Target, an Fe2OG dioxygenase domain-containing protein from Burkholderia vietnamiensis: MNRTMVGALSNLPALERECLKILISNACKARFTSAGSCKKEASEPFFLRLNDLLAPIRSPAAKKSETGVIFKGFLPEFTHDVMIQLREEARGRREKAEVVGRQLSIKGGPRALELALTVNFRSIALMDDAFLEPTGYANYAYYEQEGSGIAPHIDSYEYPVNAILCLSHEYPRDRVYGKSALCIFNKHLKPISYFLQPGEIIVFHGESFIHYRSPLEKNEQLTILAFGLRIE

Starting design, an 81-residue minibinder: MTYKEFAEKADKTINASYKELYKHMAKLAEKLDLEQAEDIRDILYDFIEMQEEYGEPINDSTLVQYKFLFYVEDRLEELLK

Here is the predicted structure of the unmutated complex.
Amino acid sequence: MNRTMVGALSNLPALERECLKILISNACKARFTSAGSCKKEASEPFFLRLNDLLAPIRSPAAKKSETGVIFKGFLPEFTHDVMIQLREEARGRREKAEVVGRQLSIKGGPRALELALTVNFRSIALMDDAFLEPTGYANYAYYEQEGSGIAPHIDSYEYPVNAILCLSHEYPRDRVYGKSALCIFNKHLKPISYFLQPGEIIVFHGESFIHYRSPLEKNEQLTILAFGLRIE
Amino acid sequence: MTYKEFAEKADKTINASYKELYKHMAKLAEKLDLEQAEDIRDILYDFIEMQEEYGEPINDSTLVQYKFLFYVEDRLEELLK
């Protein structure tokens, strides 16, 4: 059943949208494990309620997206040399990073902030005449221990689109990917796992699609750079 | 402790950012129809149940949800008259 919440809530002022974000993020904590499974017996009414709360904060482009993913792949600006520079910057800033839940985080340095403004995100196709614009936000995140990750949540209205670049991902097994994934719940609240190689970026509707970082295994380490984007 | 008592505790916060947030929670609640208010109330009770089940401490950042519940329950009373 499609409820009227979309119509009543579709044009909320910024701080009212933040109230929805807080509600949704807390609902995720109450019902989902850090691995994305439901903590209690699945209840169709709960999933329907959660979906109804997400609908009014979705942009027109997000409403047309089944997965929330806009792009996954490689961008030409992240050359081998740029990746070395970013890894060096991330390493140099690591000791000042703050604990945020089960990860460490810090604002990007000069190189990351320059790239946040200069990468041609407009080259990524989006529906209709809309396109991606930088907000200037860039953050490093470090996942360095078994169990590191971030619980299911949505992002701030200040950067409705999130672009996550994998800087490095080390793991002890001879696998194509590590164990930890970026997991994004699709429009039916089914989690889909995305694995990135170093240098690969994923661009997705982080304000309006629930997502998390699944737990790292022993001797797994991950460093990412996240850019905040908006739709114009 | 009831959600109303927690909402009263939230009112005693001196953090200006939370007080401003409460105003916006009230404005959001006033926009809800009956089904929306019931859905949000049920999600807020799920949060409270989780807090109680796991014995997690209540702090200023979690008290805002009890304030939200207070506004939503007030809205429900108006809608059911």

The site was mostly helical. The target presented a nonpolar stretch formed by Leu12, Leu15, Cys19, Ile22, Leu23 and Leu53, with Glu16, Asn26, Arg31, Lys40 and Arg49 around it, and the binder met it with its second, third and fourth helices. All structures and effects on binding described here came from computation, not experiment. Each design was compared with the template, meaning the best design up to that point, and all changes were made in the binder.

Lys31Glu+Tyr54Asn: the predicted call was much worse. Lys31, on the binder's second helix, had formed a salt bridge with target Glu16, while Tyr54, on the third, only grazed target Lys39. The variant could not be placed reliably on the target. Setting one carboxylate opposite another was a plausible cause, though the changes were not separated.

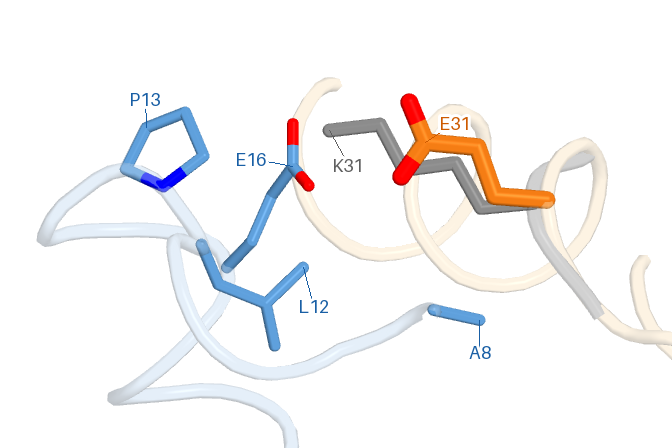
Lys31Glu overlaid on the template's pose near target Leu12 and Glu16, with the old side chain gray, the new one orange and target residues blue. The close-ups each come from a single predicted structure, whose polar contacts are dashed; the discussion ignores those that don't recur across predictions.

For Phe47Asp+Tyr54Phe, predicted binding to the target was lower. Phe47, on the third helix, had rested against target Asn26. Aspartate replaced that ring with a charge, and position 54 lost its hydroxyl. The binding mode became uncertain, and either change could have been responsible.

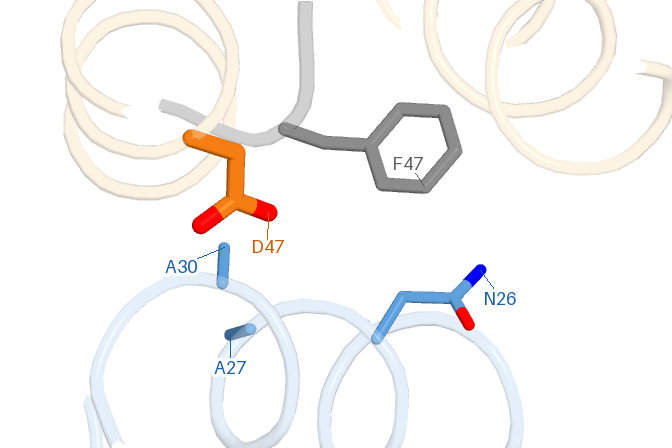
Phe47Asp with target Asn26, Ala27 and Ala30.

For the Leu28Glu variant, predicted affinity relative to the template fell sharply. Leu28, on the second helix, had lain against target Leu12 and Glu16. No dependable complex emerged with glutamate there, probably because it replaced nonpolar packing with a negative charge beside an acidic target residue.

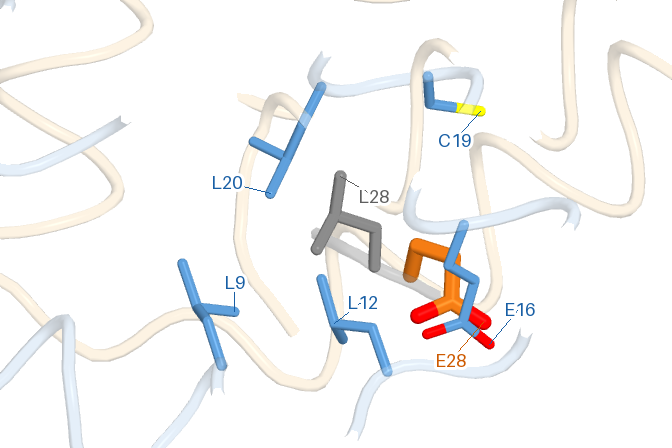
Leu28Glu overlaid on the template's pose among target Leu9, Leu12, Glu16 and Leu20.

Consider Gln36Glu+Phe47Ala, which greatly helped predicted binding. Gln36, on the third helix, had hydrogen-bonded to the backbone of target Thr4 and touched Met5. Glu36 instead sat against target Gly7, Ala8 and Leu9, hydrogen-bonding to the backbone of the last two. A carboxylate is well suited to the exposed amide groups at the start of a helix, which may explain this fit.

Ala47 gave up the contact with target Asn26 and only brushed Ala27 and Ala30. Elsewhere, binder Ile43 reached target Phe46 and Leu50, and binder Lys27 met target Glu16. Removing the ring may have let the helix settle differently, but the gain belonged to the pair. This design became the template.

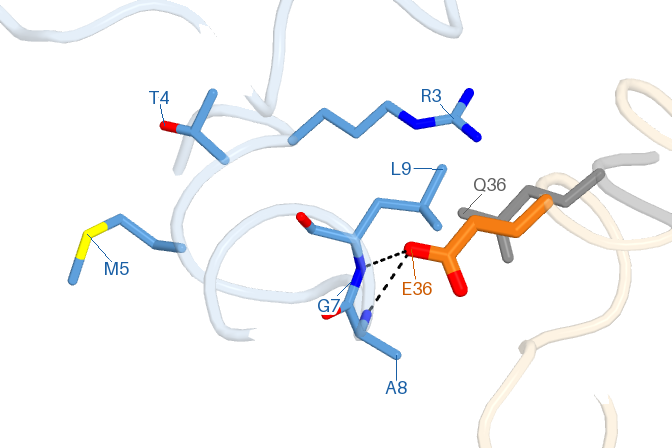
Gln36Glu with target Thr4, Met5, Gly7, Ala8 and Leu9.

Under His24Tyr+Ile43Gln, predicted affinity went down steeply. His24, on the second helix, had contacted target Leu15. Ile43, on the third, had nestled among target Phe46, Arg49, Leu50 and Leu53. The variant's position on the target was unresolved. A polar amide seemed a poor match for that largely nonpolar patch, although the bulkier ring at 24 may also have contributed.

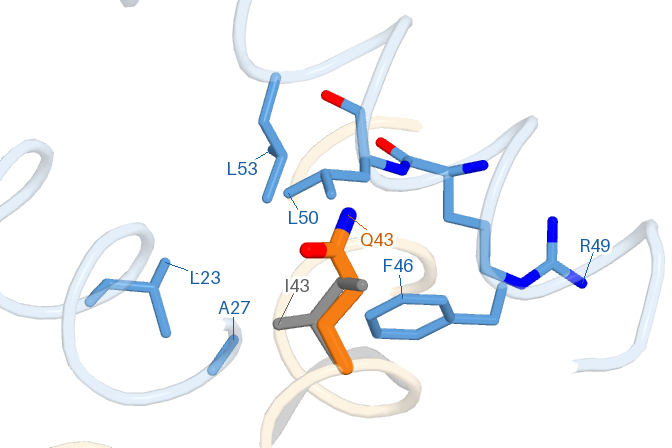
Ile43Gln overlaid on the template's pose among target Phe46, Arg49, Leu50 and Leu53.

Gln65Arg: the predicted call was better. Gln65, on the fourth helix, had simply leaned on target Asn26. Arginine kept that contact, hydrogen-bonded to both the side chain and the backbone of Asn26, and extended to target Ala30. Its length and its hydrogen-bond donors probably accounted for the improvement. Further off, binder Leu32, Asp39 and Tyr54 gained packing against target Leu9, Arg49 and Lys40, respectively. Arg65 joined Glu36 and Ala47 in the template.

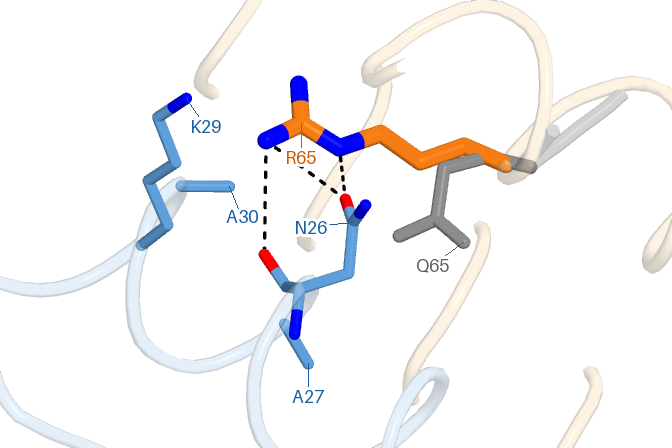
Gln65Arg with target Asn26, Ala27, Lys29 and Ala30.

For Phe68Met, predicted binding was about steady. Phe68, on the fourth helix, had covered target Leu23, and methionine did likewise. A flexible nonpolar chain apparently served about as well as the ring. With no clear gain, the template kept phenylalanine.

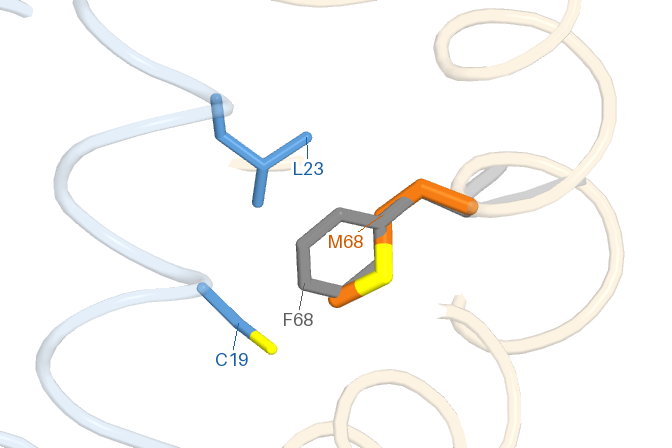
Phe68Met with target Cys19 and Leu23.

For the Tyr54Glu variant, predicted affinity fell far below the template's. In this template, Tyr54 lay along target Lys39 and Lys40 and hydrogen-bonded to the Lys39 backbone. Glutamate might have seemed a natural partner for lysines, yet it gave no trustworthy placement. The shorter acid presumably could not reproduce the combination of a broad ring and a hydroxyl.

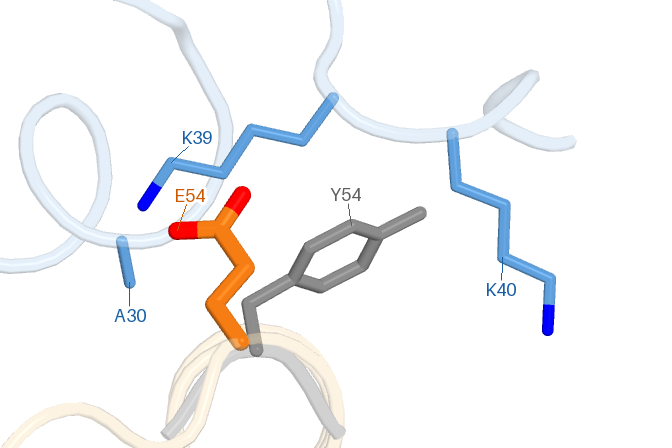
Tyr54Glu overlaid on the template's pose near target Ala30, Lys39 and Lys40.

Consider Leu28Val+Leu44Lys, which badly hurt predicted binding. Leu28 had reached target Leu12 and Glu16, and Leu44, on the third helix, had sat against target Leu23. Valine shortened one side chain, while lysine brought a charge to a nonpolar contact. Either could have explained why the modelled complex became unreliable. The template stayed as it was.

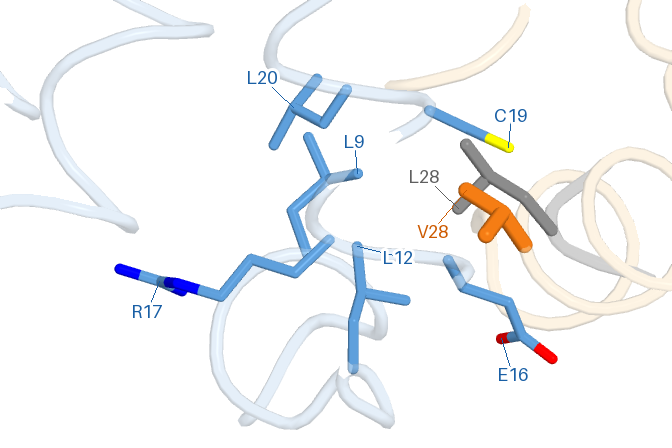
Leu28Val overlaid on the template's pose near target Leu12, Glu16, Cys19 and Leu20.

Under Phe68Tyr, predicted affinity went down markedly. Tyrosine still touched target Leu23, but binder Lys31 and Asp39 lost their salt bridges to target Glu16 and Arg49, and binder Leu32 left target Leu9. The local contact did not explain these distant losses. Since methionine had been tolerated, the added hydroxyl may have been awkward in a nonpolar spot and shifted the binder.

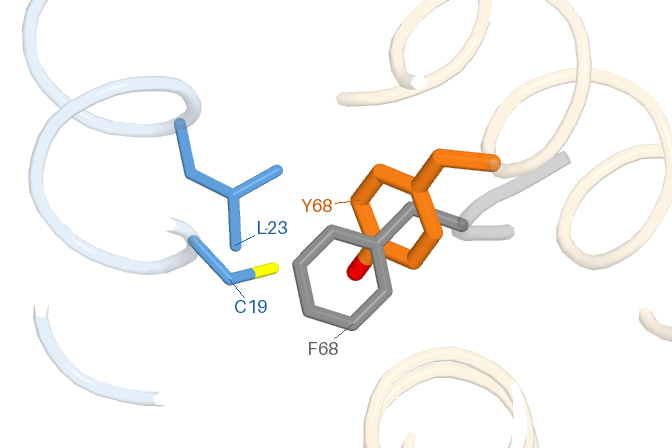
Phe68Tyr with target Cys19 and Leu23.

Glu53Lys+Arg65Gln: the predicted call was much worse. Glu53, on the third helix, had formed a salt bridge with target Lys40, whereas Lys53 merely skimmed target Glu41. Gln65 lacked arginine's hydrogen bonds and was left at the fringe of target Asn26. Binder Tyr54 and Ser61 also lost their hydrogen bonds to the target, and binder Glu35 came near the like charge of target Asp52.

Glutamine at 65 had already fared worse than arginine, so the reversion probably explained part of the drop, and the charge reversal at 53 may have added to it.

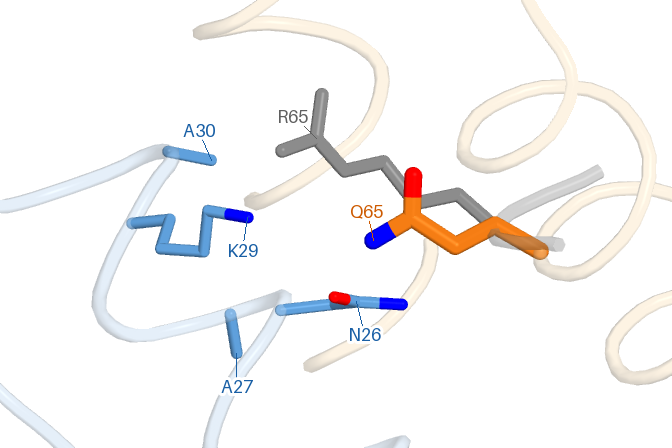
Arg65Gln with target Asn26, Ala27, Lys29 and Ala30.

For Glu56Tyr+Ser61Leu, predicted binding was far lower. Glu56, in a binder loop, had made only glancing contact with target Lys29 and Ala30. Ser61, on the fourth helix, had a backbone hydrogen bond with target Asn26. No well-defined complex was obtained. Leucine retains that backbone, so crowding by one or both larger side chains was a possible explanation.

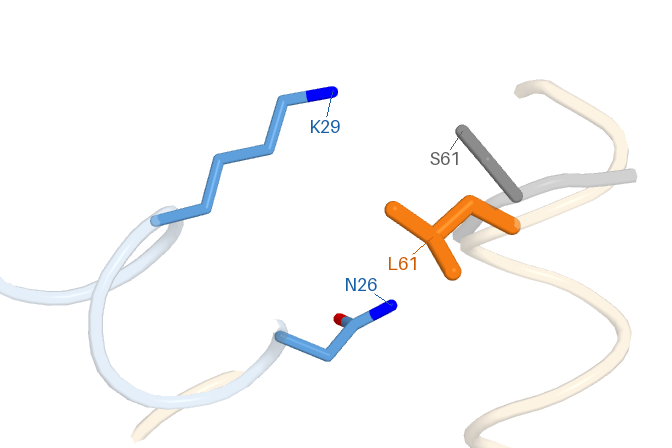
Ser61Leu overlaid on the template's pose beside target Asn26 and Lys29.

For the Arg65Met variant, predicted affinity relative to the template fell substantially. Methionine still lay against target Asn26 but lost arginine's hydrogen bonds and its reach to Ala30. Binder Ala47 and Ser61 made new contacts, while binder Leu21, Leu32 and Ile43 lost packing against target Cys19, Leu9 and Leu50. Taken with the glutamine results, this suggested that the position needed both length and a hydrogen-bonding tip.

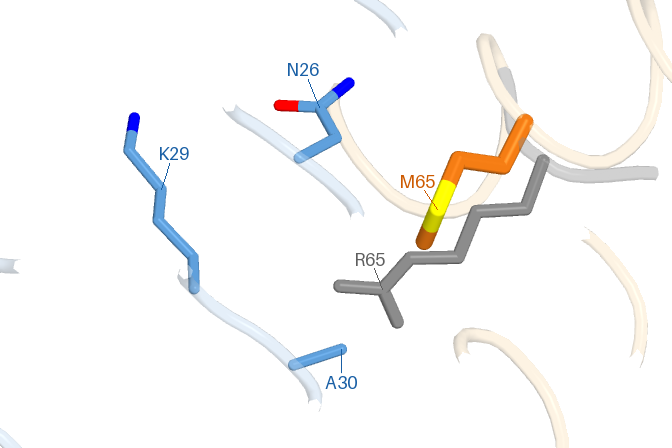
Arg65Met with target Asn26, Lys29 and Ala30.

Consider Asp39Ser+Glu56Arg, which strongly hurt predicted binding. Asp39, on the third helix, had formed a salt bridge with target Arg49, despite lying near the like charge of target Asp52. Serine removed both the attraction and the repulsion, while Arg56 put a positive charge in the loop near target Lys29. The variant had no convincing docked arrangement, and the cost could not be divided between the changes.

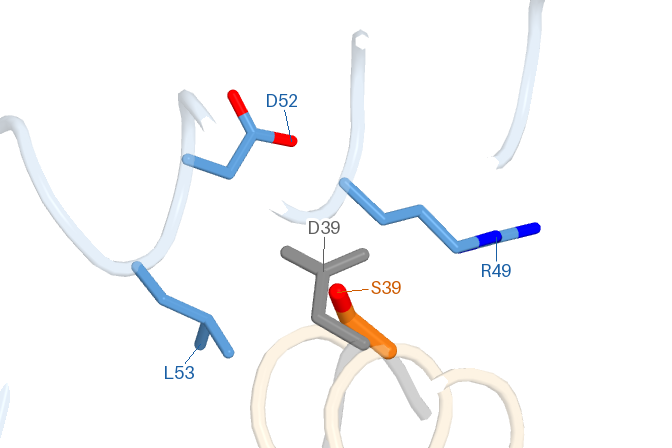
Asp39Ser overlaid on the template's pose near target Arg49, Asp52 and Leu53.

Under Leu32Phe, predicted affinity went down a long way. Leu32, in the loop between the binder's second and third helices, had fitted against target Leu9. Phenylalanine preserved the nonpolar character, yet the complex could no longer be modelled with confidence. The fit seemed to depend on leucine's size and shape.

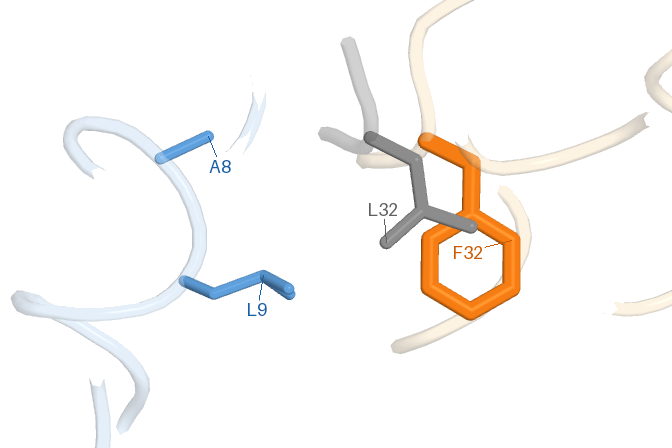
Leu32Phe with target Ala8 and Leu9.

Lys31Arg+Leu32Arg: the predicted call was much worse. Lys31 had both lain against target Glu16 and paired with its charge, and Leu32 had met target Leu9. The variant's placement was again doubtful. Arginine preserved the charge at 31, so the long, charged side chain at 32 was the likelier cause, in keeping with the phenylalanine result, though it was not tested alone.

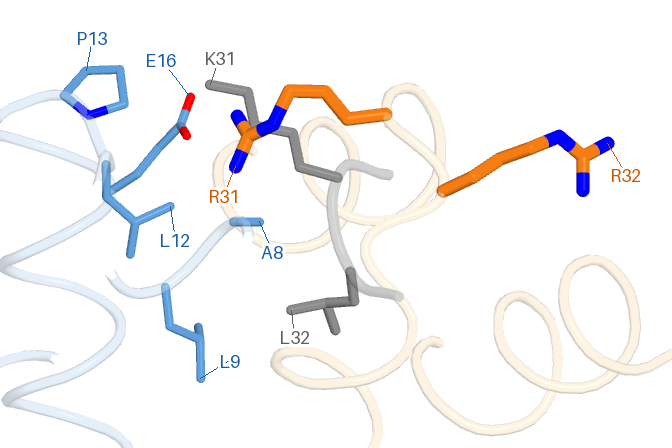
Lys31Arg+Leu32Arg overlaid on the template's pose near target Leu9, Leu12 and Glu16.

For Glu53Ile+Arg65Gln, predicted binding was far lower. Isoleucine gave up the salt bridge to target Lys40 and held no lasting contact with the target, while Gln65 only brushed target Asn26 and Ala27. Binder Ile43 picked up target Leu23, but binder Leu32, Tyr54 and Ser61 each lost interactions. The reversion at 65 again obscured how much position 53 mattered by itself.

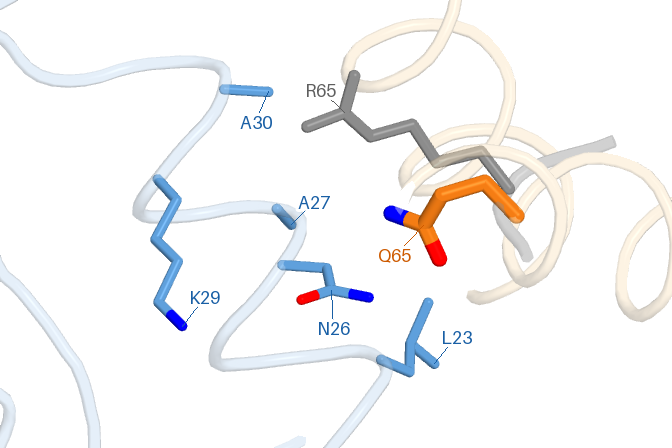
Arg65Gln with target Leu23, Asn26, Ala27, Lys29 and Ala30.

The best design overall carried Gln36Glu+Phe47Ala+Gln65Arg. Its predicted binding was far better than that of the starting design, and its interface was modelled with confidence.

Final sequence: MTYKEFAEKADKTINASYKELYKHMAKLAEKLDLEEAEDIRDILYDAIEMQEEYGEPINDSTLVRYKFLFYVEDRLEELLK

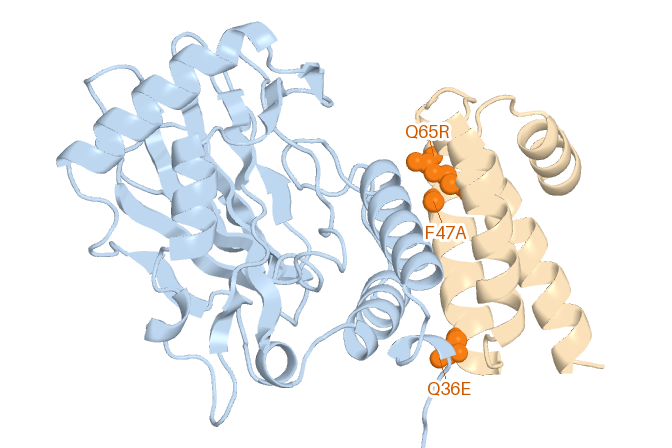
The whole final complex, with the target pale blue, the binder pale orange and the side chains that differ from the start as orange spheres.

For this target, the predictions favored a nonpolar center with closely fitted side chains. Binder Leu28 and Leu32 covered target Leu12 and Leu9, Ile43 occupied the patch around target Phe46, Leu50 and Leu53, and binder Ile40, Leu44 and Phe68 gathered on target Leu23. Methionine was an acceptable alternative at 68.

Around that center, they favored specific hydrogen bonds: arginine at 65 for target Asn26, tyrosine at 54 for the backbone of target Lys39, and glutamate at 36 for the backbone of target Ala8 and Leu9, the last supported only together with a small alanine at 47. The best design also matched charges, with binder Lys31 facing target Glu16, Asp39 and Asp42 facing Arg49, Asp46 facing Arg31, and Glu53 facing Lys40. None of these salt bridges was tested in isolation.

The single changes that the predictions disfavored were an acid at 28 or 54, phenylalanine at 32, tyrosine at 68, and glutamine or methionine in place of arginine at 65. On the weaker evidence of paired changes, they also argued against polar or charged groups at 43 and 44, added bulk at 56 and 61, and removing or reversing the charges that complemented the target.